User: The target is Gliding motility-associated C-terminal domain-containing protein, from bacteria.

Target sequence: MKVYKGPDIFVPNAFTPNNDGRNDVLKAIPVGIKVFKYFVIYNRYGEKIFHSTNPSQGWNGNLNGRLQPNGVFVWYAEGEDVNGKLITRKGTVLLLQ

Starting binder sequence: SAPGKLFVRLALAYEEGKAHLVMKEVVRELSNIAKKHGIDNEKLKAILKEIENTPDKDFTDEQANKLFRAIIKVEMIIEKNQ

Structure prediction before any mutation:
């Protein structure tokens, strides 16, 4: 039997918002998370360009209707497991068009 | 935002295994931002003091994670007050 690795939040390291039906939206993927609190994305200048409290929502590469340029973005995700333990993750993601 | 810039700086350094080179500067800048916005939060102050008192070579991933959370908290407080 495989050992359960515990609660986590996964975010892909790249996505391609080119409307081909694949990897067009960047989502946080919670596992073992009872309360998903939020997922946020910053551009390289420190502007918050995406914020959501709903894990079904993702970022389509736009800010205020403008598709963002290719490049590296920074993300943060936070939730709580069934015991109320805070689970936080951060990382980078590459936007490719 | 000023907290968002700190978050990005710390995140990029962390990705390269270099968070220890910037953590105290981030603490100082975050403390200044919190003071400028009148943020008086005991949990925040305790975290910043813990990191300030840690030698650079002794920083842990948990302390870096505490600092990431502190930056987010400051940003959200500022946004709530706008």

Expert: All structures and binding outcomes here come from computed models of the complex, not from measurements.

User: The first mutant changes the binder's Val26 to Ile, Glu75 to Met and Met76 to Lys. Val26 makes no lasting target contact. On helix 4, Glu75 hydrogen-bonds to target Tyr42 and forms a salt bridge with target Lys48, while Met76 rests against target Tyr38. What is the expected affinity change?

Expert: A large predicted decrease. Lys76 gains a hydrogen bond to target Tyr38 and a salt bridge with target Glu78, but Met75 merely leans on Tyr42. Losing Glu75's polar bonds may be the cost, though the edits are not separated. The starting design remains the parent sequence.

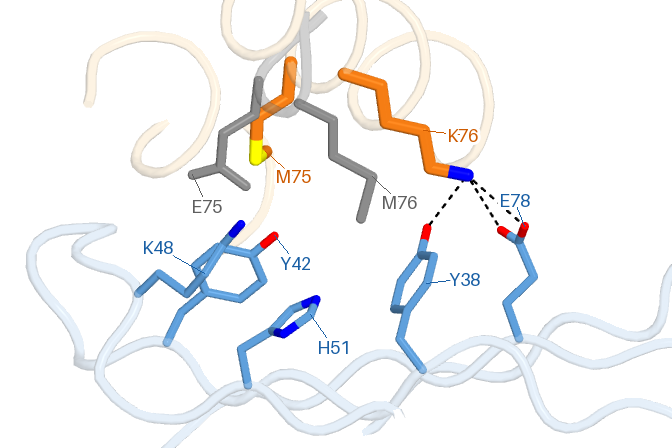
Glu75 to Met and Met76 to Lys near target Tyr38, Tyr42, Lys48 and Glu78, with old side chains gray, new ones orange and target residues blue. Only one of the repeated predictions is pictured each time, with dashes for its possible hydrogen bonds; the text counts only contacts that most of the models share.

User: Is Glu75 to Leu alone, replacing that partner of target Tyr42 and Lys48, an upgrade or a downgrade?

Expert: A large downgrade in predicted binding. Leucine still touches Tyr42 but cannot form the hydrogen bond or salt bridge, and binder Ser1 loses its backbone hydrogen bond to target Gly46. The site appears to need the carboxylate.

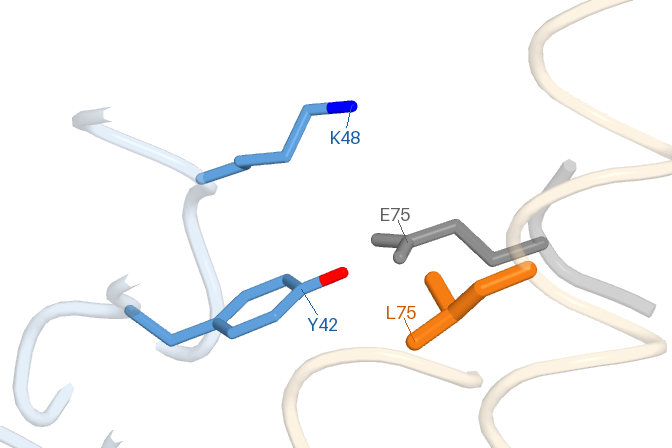
Glu75 to Leu beside target Tyr42 and Lys48.

User: Phe7, on helix 1, nestles against target Tyr42, Val74 and Tyr76. Does Phe7 to Gly weaken or strengthen the binder's grip?

Expert: It greatly weakens the modelled grip. Gly7 makes a backbone hydrogen bond to Tyr76, but the ring's packing is gone. That probably leaves a hydrophobic patch uncovered, and glycine also tends to destabilize helices.

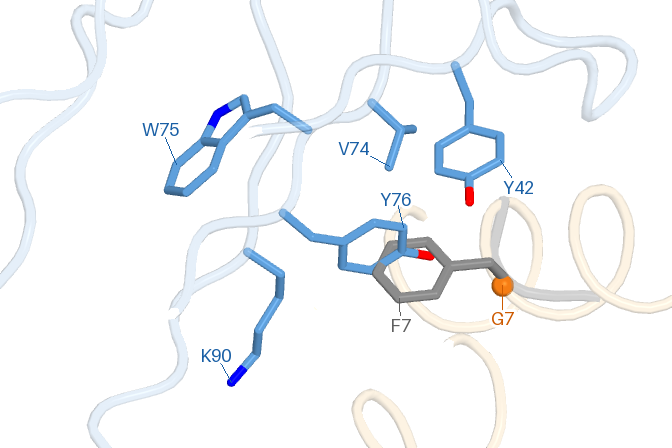
Phe7 to Gly among target Tyr42, Val74 and Tyr76.

User: Next come Gly4 to Tyr, Phe68 to Trp and Met76 to Leu. Gly4, on helix 1, grazes target Tyr42 and Gly46. On helix 4, Phe68 lies against target Lys90 and Met76 against target Tyr38. How should affinity change?

Expert: It is predicted to fall sharply, and no reliable complex emerges. Larger rings at positions 4 and 68 could crowd the interface, but no single edit can be blamed.

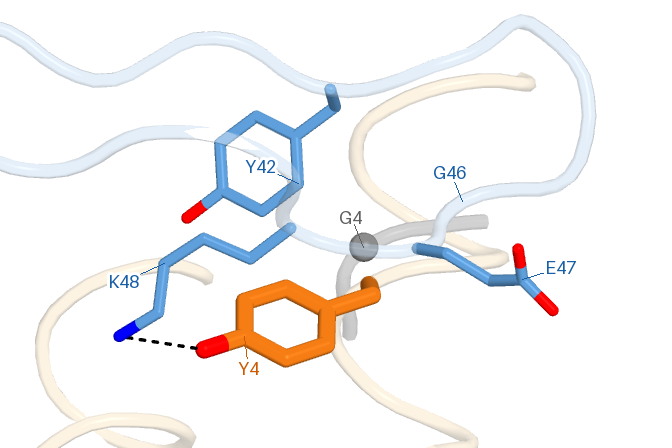
Gly4 to Tyr near target Tyr42, Gly46 and Lys48.

User: What about Gly4 to Ser, Ile72 to Trp and Glu75 to Phe? Gly4 skims target Gly46, Ile72 on helix 4 meets target Tyr38, Tyr42 and Tyr76, and Glu75 bonds with Tyr42 and Lys48. Upgrade or downgrade?

Expert: A steep predicted downgrade, with no dependable placement of the binder. Losing the carboxylate at 75 could be enough, judging by the leucine mutant, and the added bulk may contribute.

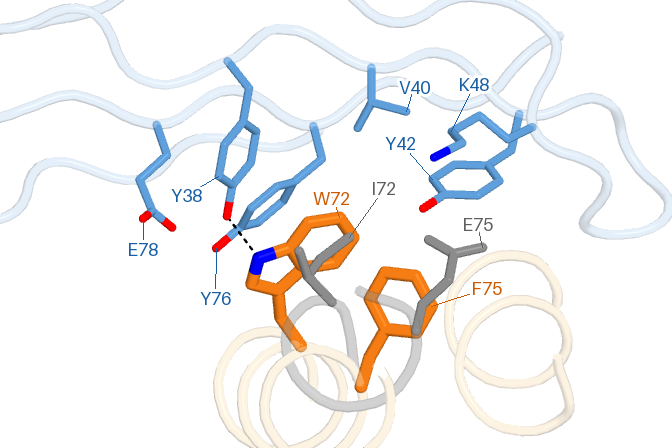
Ile72 to Trp and Glu75 to Phe near target Tyr38, Tyr42, Lys48 and Tyr76.

User: Phe7 to Tyr adds a hydroxyl to the ring that contacts target Tyr42, Val74 and Tyr76. Does the grip loosen or tighten?

Expert: It is predicted to tighten. Tyr7 keeps those contacts, touches target Trp75 and hydrogen-bonds to its backbone. The hydroxyl likely anchors the ring to the strand without sacrificing packing. Binder Arg69 also trades target Thr88 for Leu86 and a salt bridge with Glu78. This mutant becomes the parent sequence.

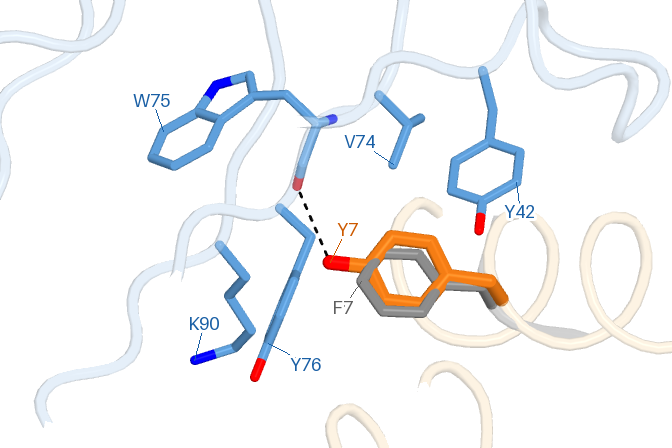
Phe7 to Tyr among target Tyr42, Val74, Trp75 and Tyr76.

User: Now take Lys5 to Arg, Ile72 to Thr and Glu75 to Arg. Lys5, on helix 1, brushes target Tyr45 and Gly46, Ile72 sits among the target's tyrosines, and Glu75 pairs with target Lys48. What happens to the expected affinity?

Expert: It drops heavily, and the model cannot place the binder with confidence. Arg75 would put a positive charge beside Lys48, a plausible cause, though the other edits may matter too.

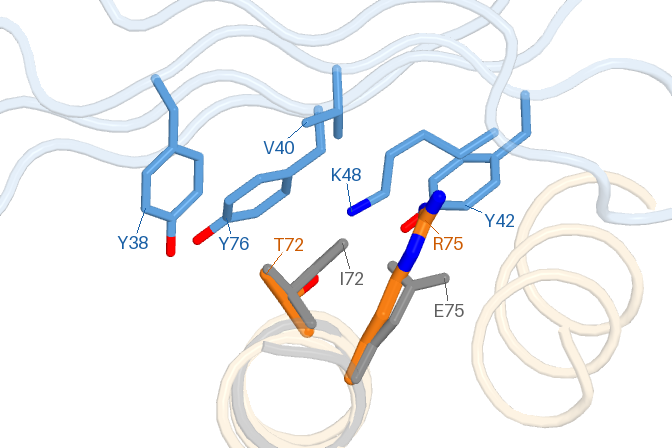
Glu75 to Arg and Ile72 to Thr, overlaid on the parent's pose near target Tyr42, Lys48 and Tyr76.

User: Val8, on helix 1, tucks against target Tyr42, Arg44 and Val74. Is Val8 to Glu a step up or down?

Expert: A long step down in predicted binding, leaving no trustworthy pose. Although Arg44 offers an opposite charge, glutamate probably pays too much to shed its water beside Tyr42 and Val74.

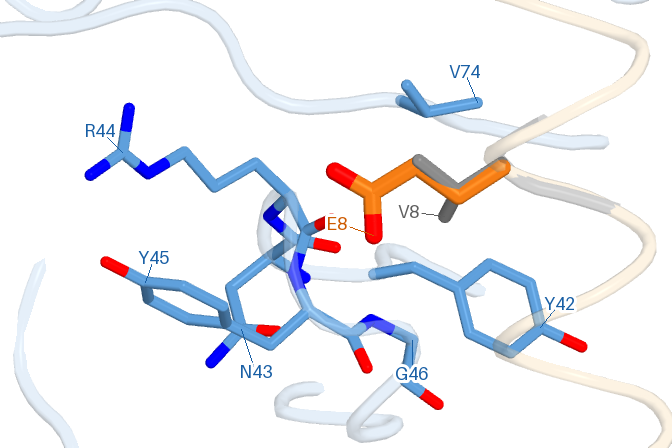
Val8 to Glu, overlaid on the parent's pose near target Tyr42, Arg44 and Val74.

User: Consider Asn65 to Asp, Phe68 to Met and Ile72 to Val, all on helix 4. Asn65 hydrogen-bonds to target Lys90, Phe68 leans on that lysine, and Ile72 meets target Tyr38, Tyr42 and Tyr76. Is the grip weaker or stronger?

Expert: Neither; the predicted grip is essentially unchanged. Asp65 forms a salt bridge with Lys90, Met68 stays against it, and Val72 keeps Tyr38 and Tyr76 but loses Tyr42. Small gains and losses may cancel. The parent sequence stays as it is.

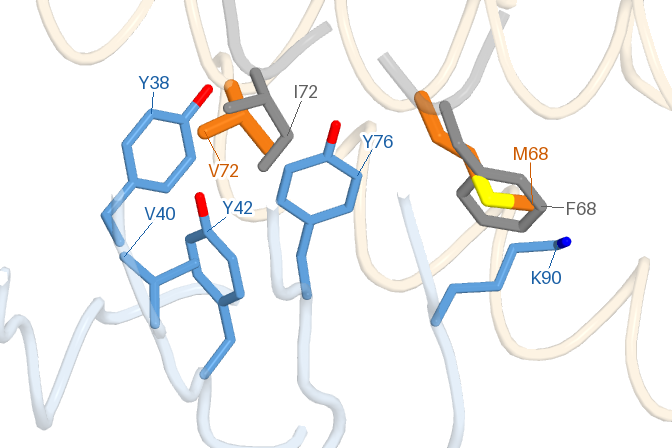
Ile72 to Val and Phe68 to Met near target Tyr38, Tyr42, Tyr76 and Lys90.

User: Gly4 only just reaches target Tyr42 and Gly46. What affinity change is expected for Gly4 to Phe alone?

Expert: A large decrease, with no convincing complex predicted. Glycine's faint contact seems to mark a close approach to the target, with no room for a ring.

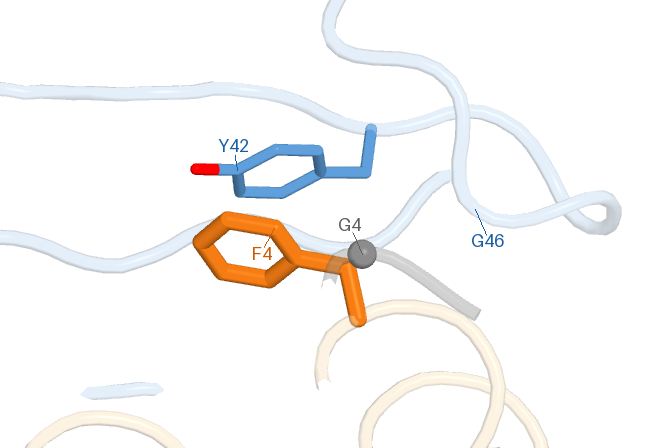
Gly4 to Phe beside target Tyr42 and Gly46.

User: Another mutant combines Gly4 to Phe with Tyr14 to Phe and Glu15 to Gln, all on helix 1. Gly4 lies near target Gly46, Tyr14 touches target Lys90, and Glu15 touches target Thr92. Upgrade or downgrade?

Expert: A severe predicted downgrade, again without a reliable pose. Phe4 does this by itself, so little can be learned about the other edits.

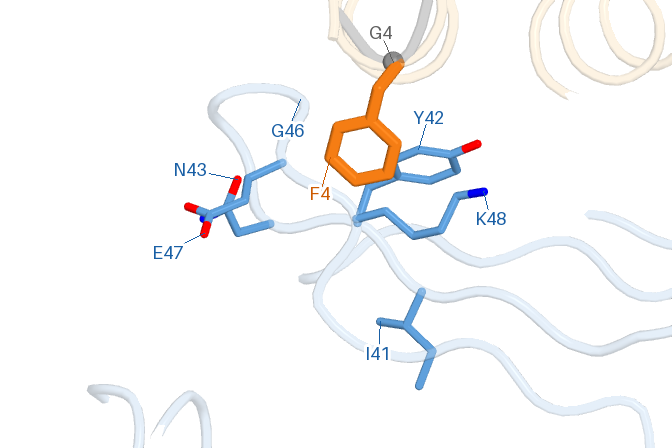
Gly4 to Phe, overlaid on the parent's pose near target Tyr42, Gly46 and Lys48.

User: Try Ala11 to Val, Phe68 to Met and Ile72 to Val. Ala11, on helix 1, touches target Val74, Phe68 touches target Lys90, and Ile72 lies among the target's tyrosines. Does this weaken or strengthen the grip?

Expert: It strengthens the computed grip. Val11 keeps Val74 and reaches target Lys90 and Gly91. Met68 stays on Lys90, Val72 retains only Tyr76, and binder Leu12 gains Val74. The same helix 4 edits gave no net gain alongside Asp65, which suggests that Val11 helps by filling spare space, but it is not tested alone. All three edits enter the parent sequence.

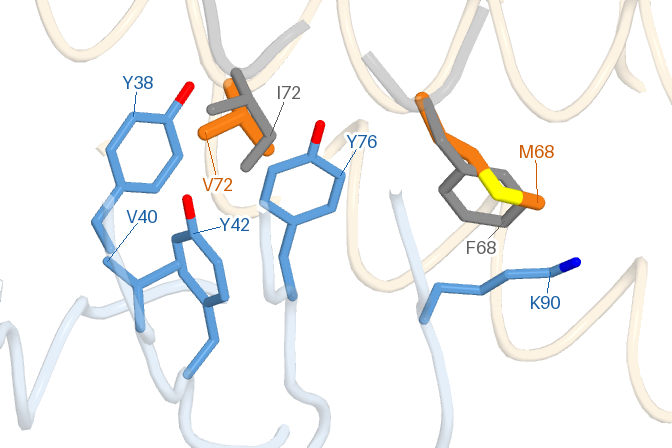
Ile72 to Val and Phe68 to Met near target Tyr38, Tyr42, Tyr76 and Lys90.

User: Gly4 to Asn puts a modest polar side chain where glycine skims target Tyr42 and Gly46. What is the expected effect on affinity?

Expert: A large predicted loss. Asn4 does settle against both residues, but binder Ser1 loses its hydrogen bond to Gly46, Tyr7 its packing against target Trp75, and Val11 its contact with target Lys90. Even this side chain seems to nudge helix 1 out of place.

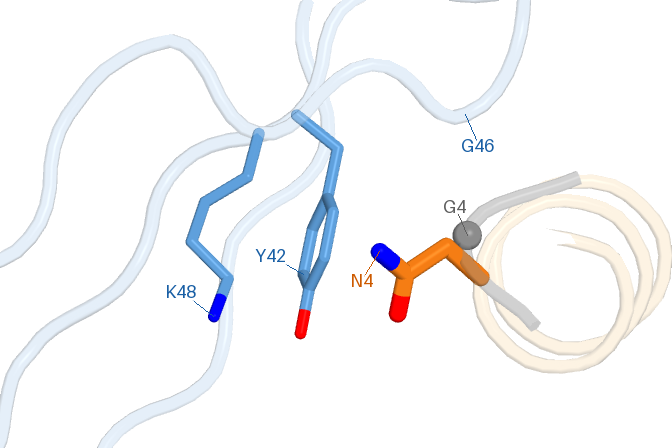
Gly4 to Asn near target Tyr42, Gly46 and Lys48.

User: Arg69, on helix 4, touches target Tyr76 and Leu86, pairs with Glu78 and sits near the like-charged Lys37. Is Arg69 to Tyr an upgrade or a downgrade?

Expert: Neither; it is a sideways move in predicted binding. Tyr69 keeps only Leu86, while binder Lys73 takes up a salt bridge with Glu78. That replacement and relief from Lys37's repulsion may offset the losses. The parent sequence keeps Arg69.

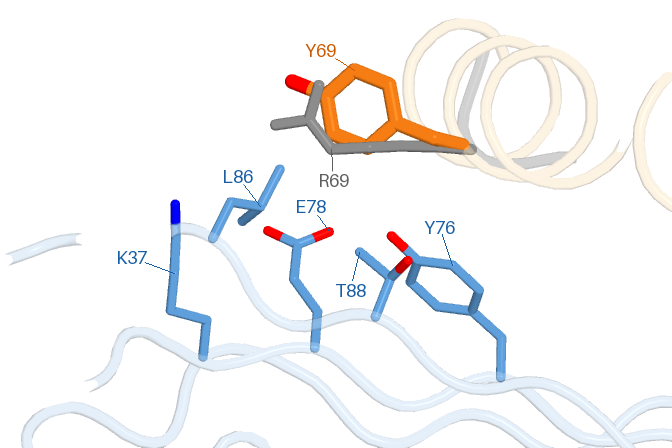
Arg69 to Tyr near target Lys37, Tyr76, Glu78 and Leu86.

User: How about Lys5 to Ile, Leu12 to Phe and Glu75 to Arg? Lys5 brushes target Tyr45 and Gly46, Leu12 on helix 1 touches target Val74, and Glu75 bonds with target Tyr42 and Lys48. Looser grip or tighter?

Expert: Far looser in the prediction, which finds no credible binding position. Charge reversal beside Lys48 is again a suspect, though Phe12 might also crowd Val74.

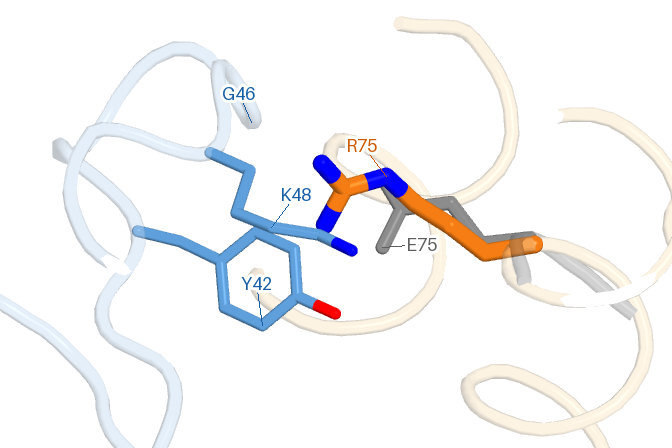
Glu75 to Arg, overlaid on the parent's pose near target Tyr42, Gly46 and Lys48.

User: Then there are Ser1 to His, Lys5 to Ser and Val72 to Trp. Ser1, in the opening loop, shares a backbone hydrogen bond with target Gly46, Lys5 grazes target Tyr45 and Gly46, and Val72 touches target Tyr76. What affinity change is expected?

Expert: A large predicted decrease. His1 has no lasting contact, and Ser5 still only grazes the target. Trp72 spreads across target Tyr38, Val40 and Tyr76, yet binder Tyr7 loses its hydrogen bond to target Trp75. The bulky ring may displace that anchor, though the edits cannot be disentangled. The parent sequence is kept.

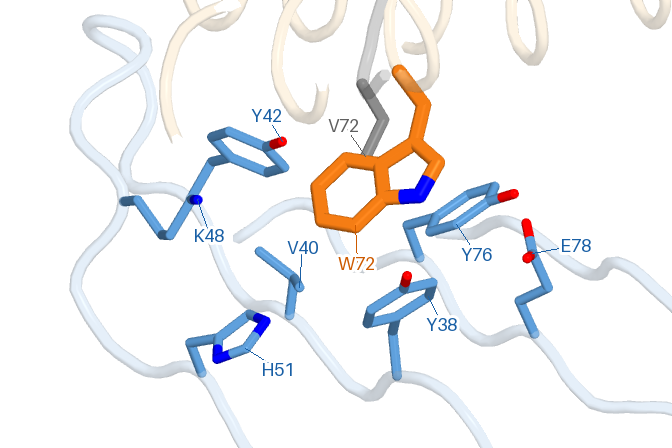
Val72 to Trp near target Tyr38, Val40, Tyr42 and Tyr76.

User: Which design is best overall?

Expert: The one carrying Phe7 to Tyr, Ala11 to Val, Phe68 to Met and Ile72 to Val. It is predicted to bind far better than the starting design, with a confidently modelled interface.

Final binder sequence: SAPGKLYVRLVLAYEEGKAHLVMKEVVRELSNIAKKHGIDNEKLKAILKEIENTPDKDFTDEQANKLMRAIVKVEMIIEKNQ

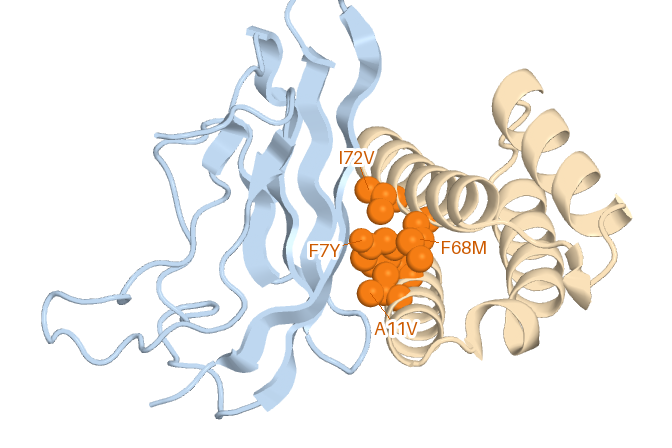
The whole final complex, with the target pale blue, the binder pale orange and side chains that differ from the start as orange spheres.

User: What does this target want from a binder?

Expert: The predictions favor close hydrophobic packing on the target's strands, held by well-placed polar bonds. On binder helix 1, they favor tyrosine at 7, covering target Tyr42, Val74 and Tyr76 and bonding to the Trp75 backbone. Valine suits position 8 and probably 11, both against target Val74. Glycine at 4 seems to let the helix approach target Gly46.

On helix 4, they favor glutamate at 75 for target Tyr42 and Lys48. Moderate hydrophobic side chains fit at 68 and 72, against target Lys90 and Tyr76, while 69 accepts arginine or tyrosine.

They disfavor adding a side chain at 4, removing the ring at 7, placing glutamate at 8 and losing the carboxylate at 75. Tryptophan at 68 or 72 also looks risky, though it appears only alongside other edits.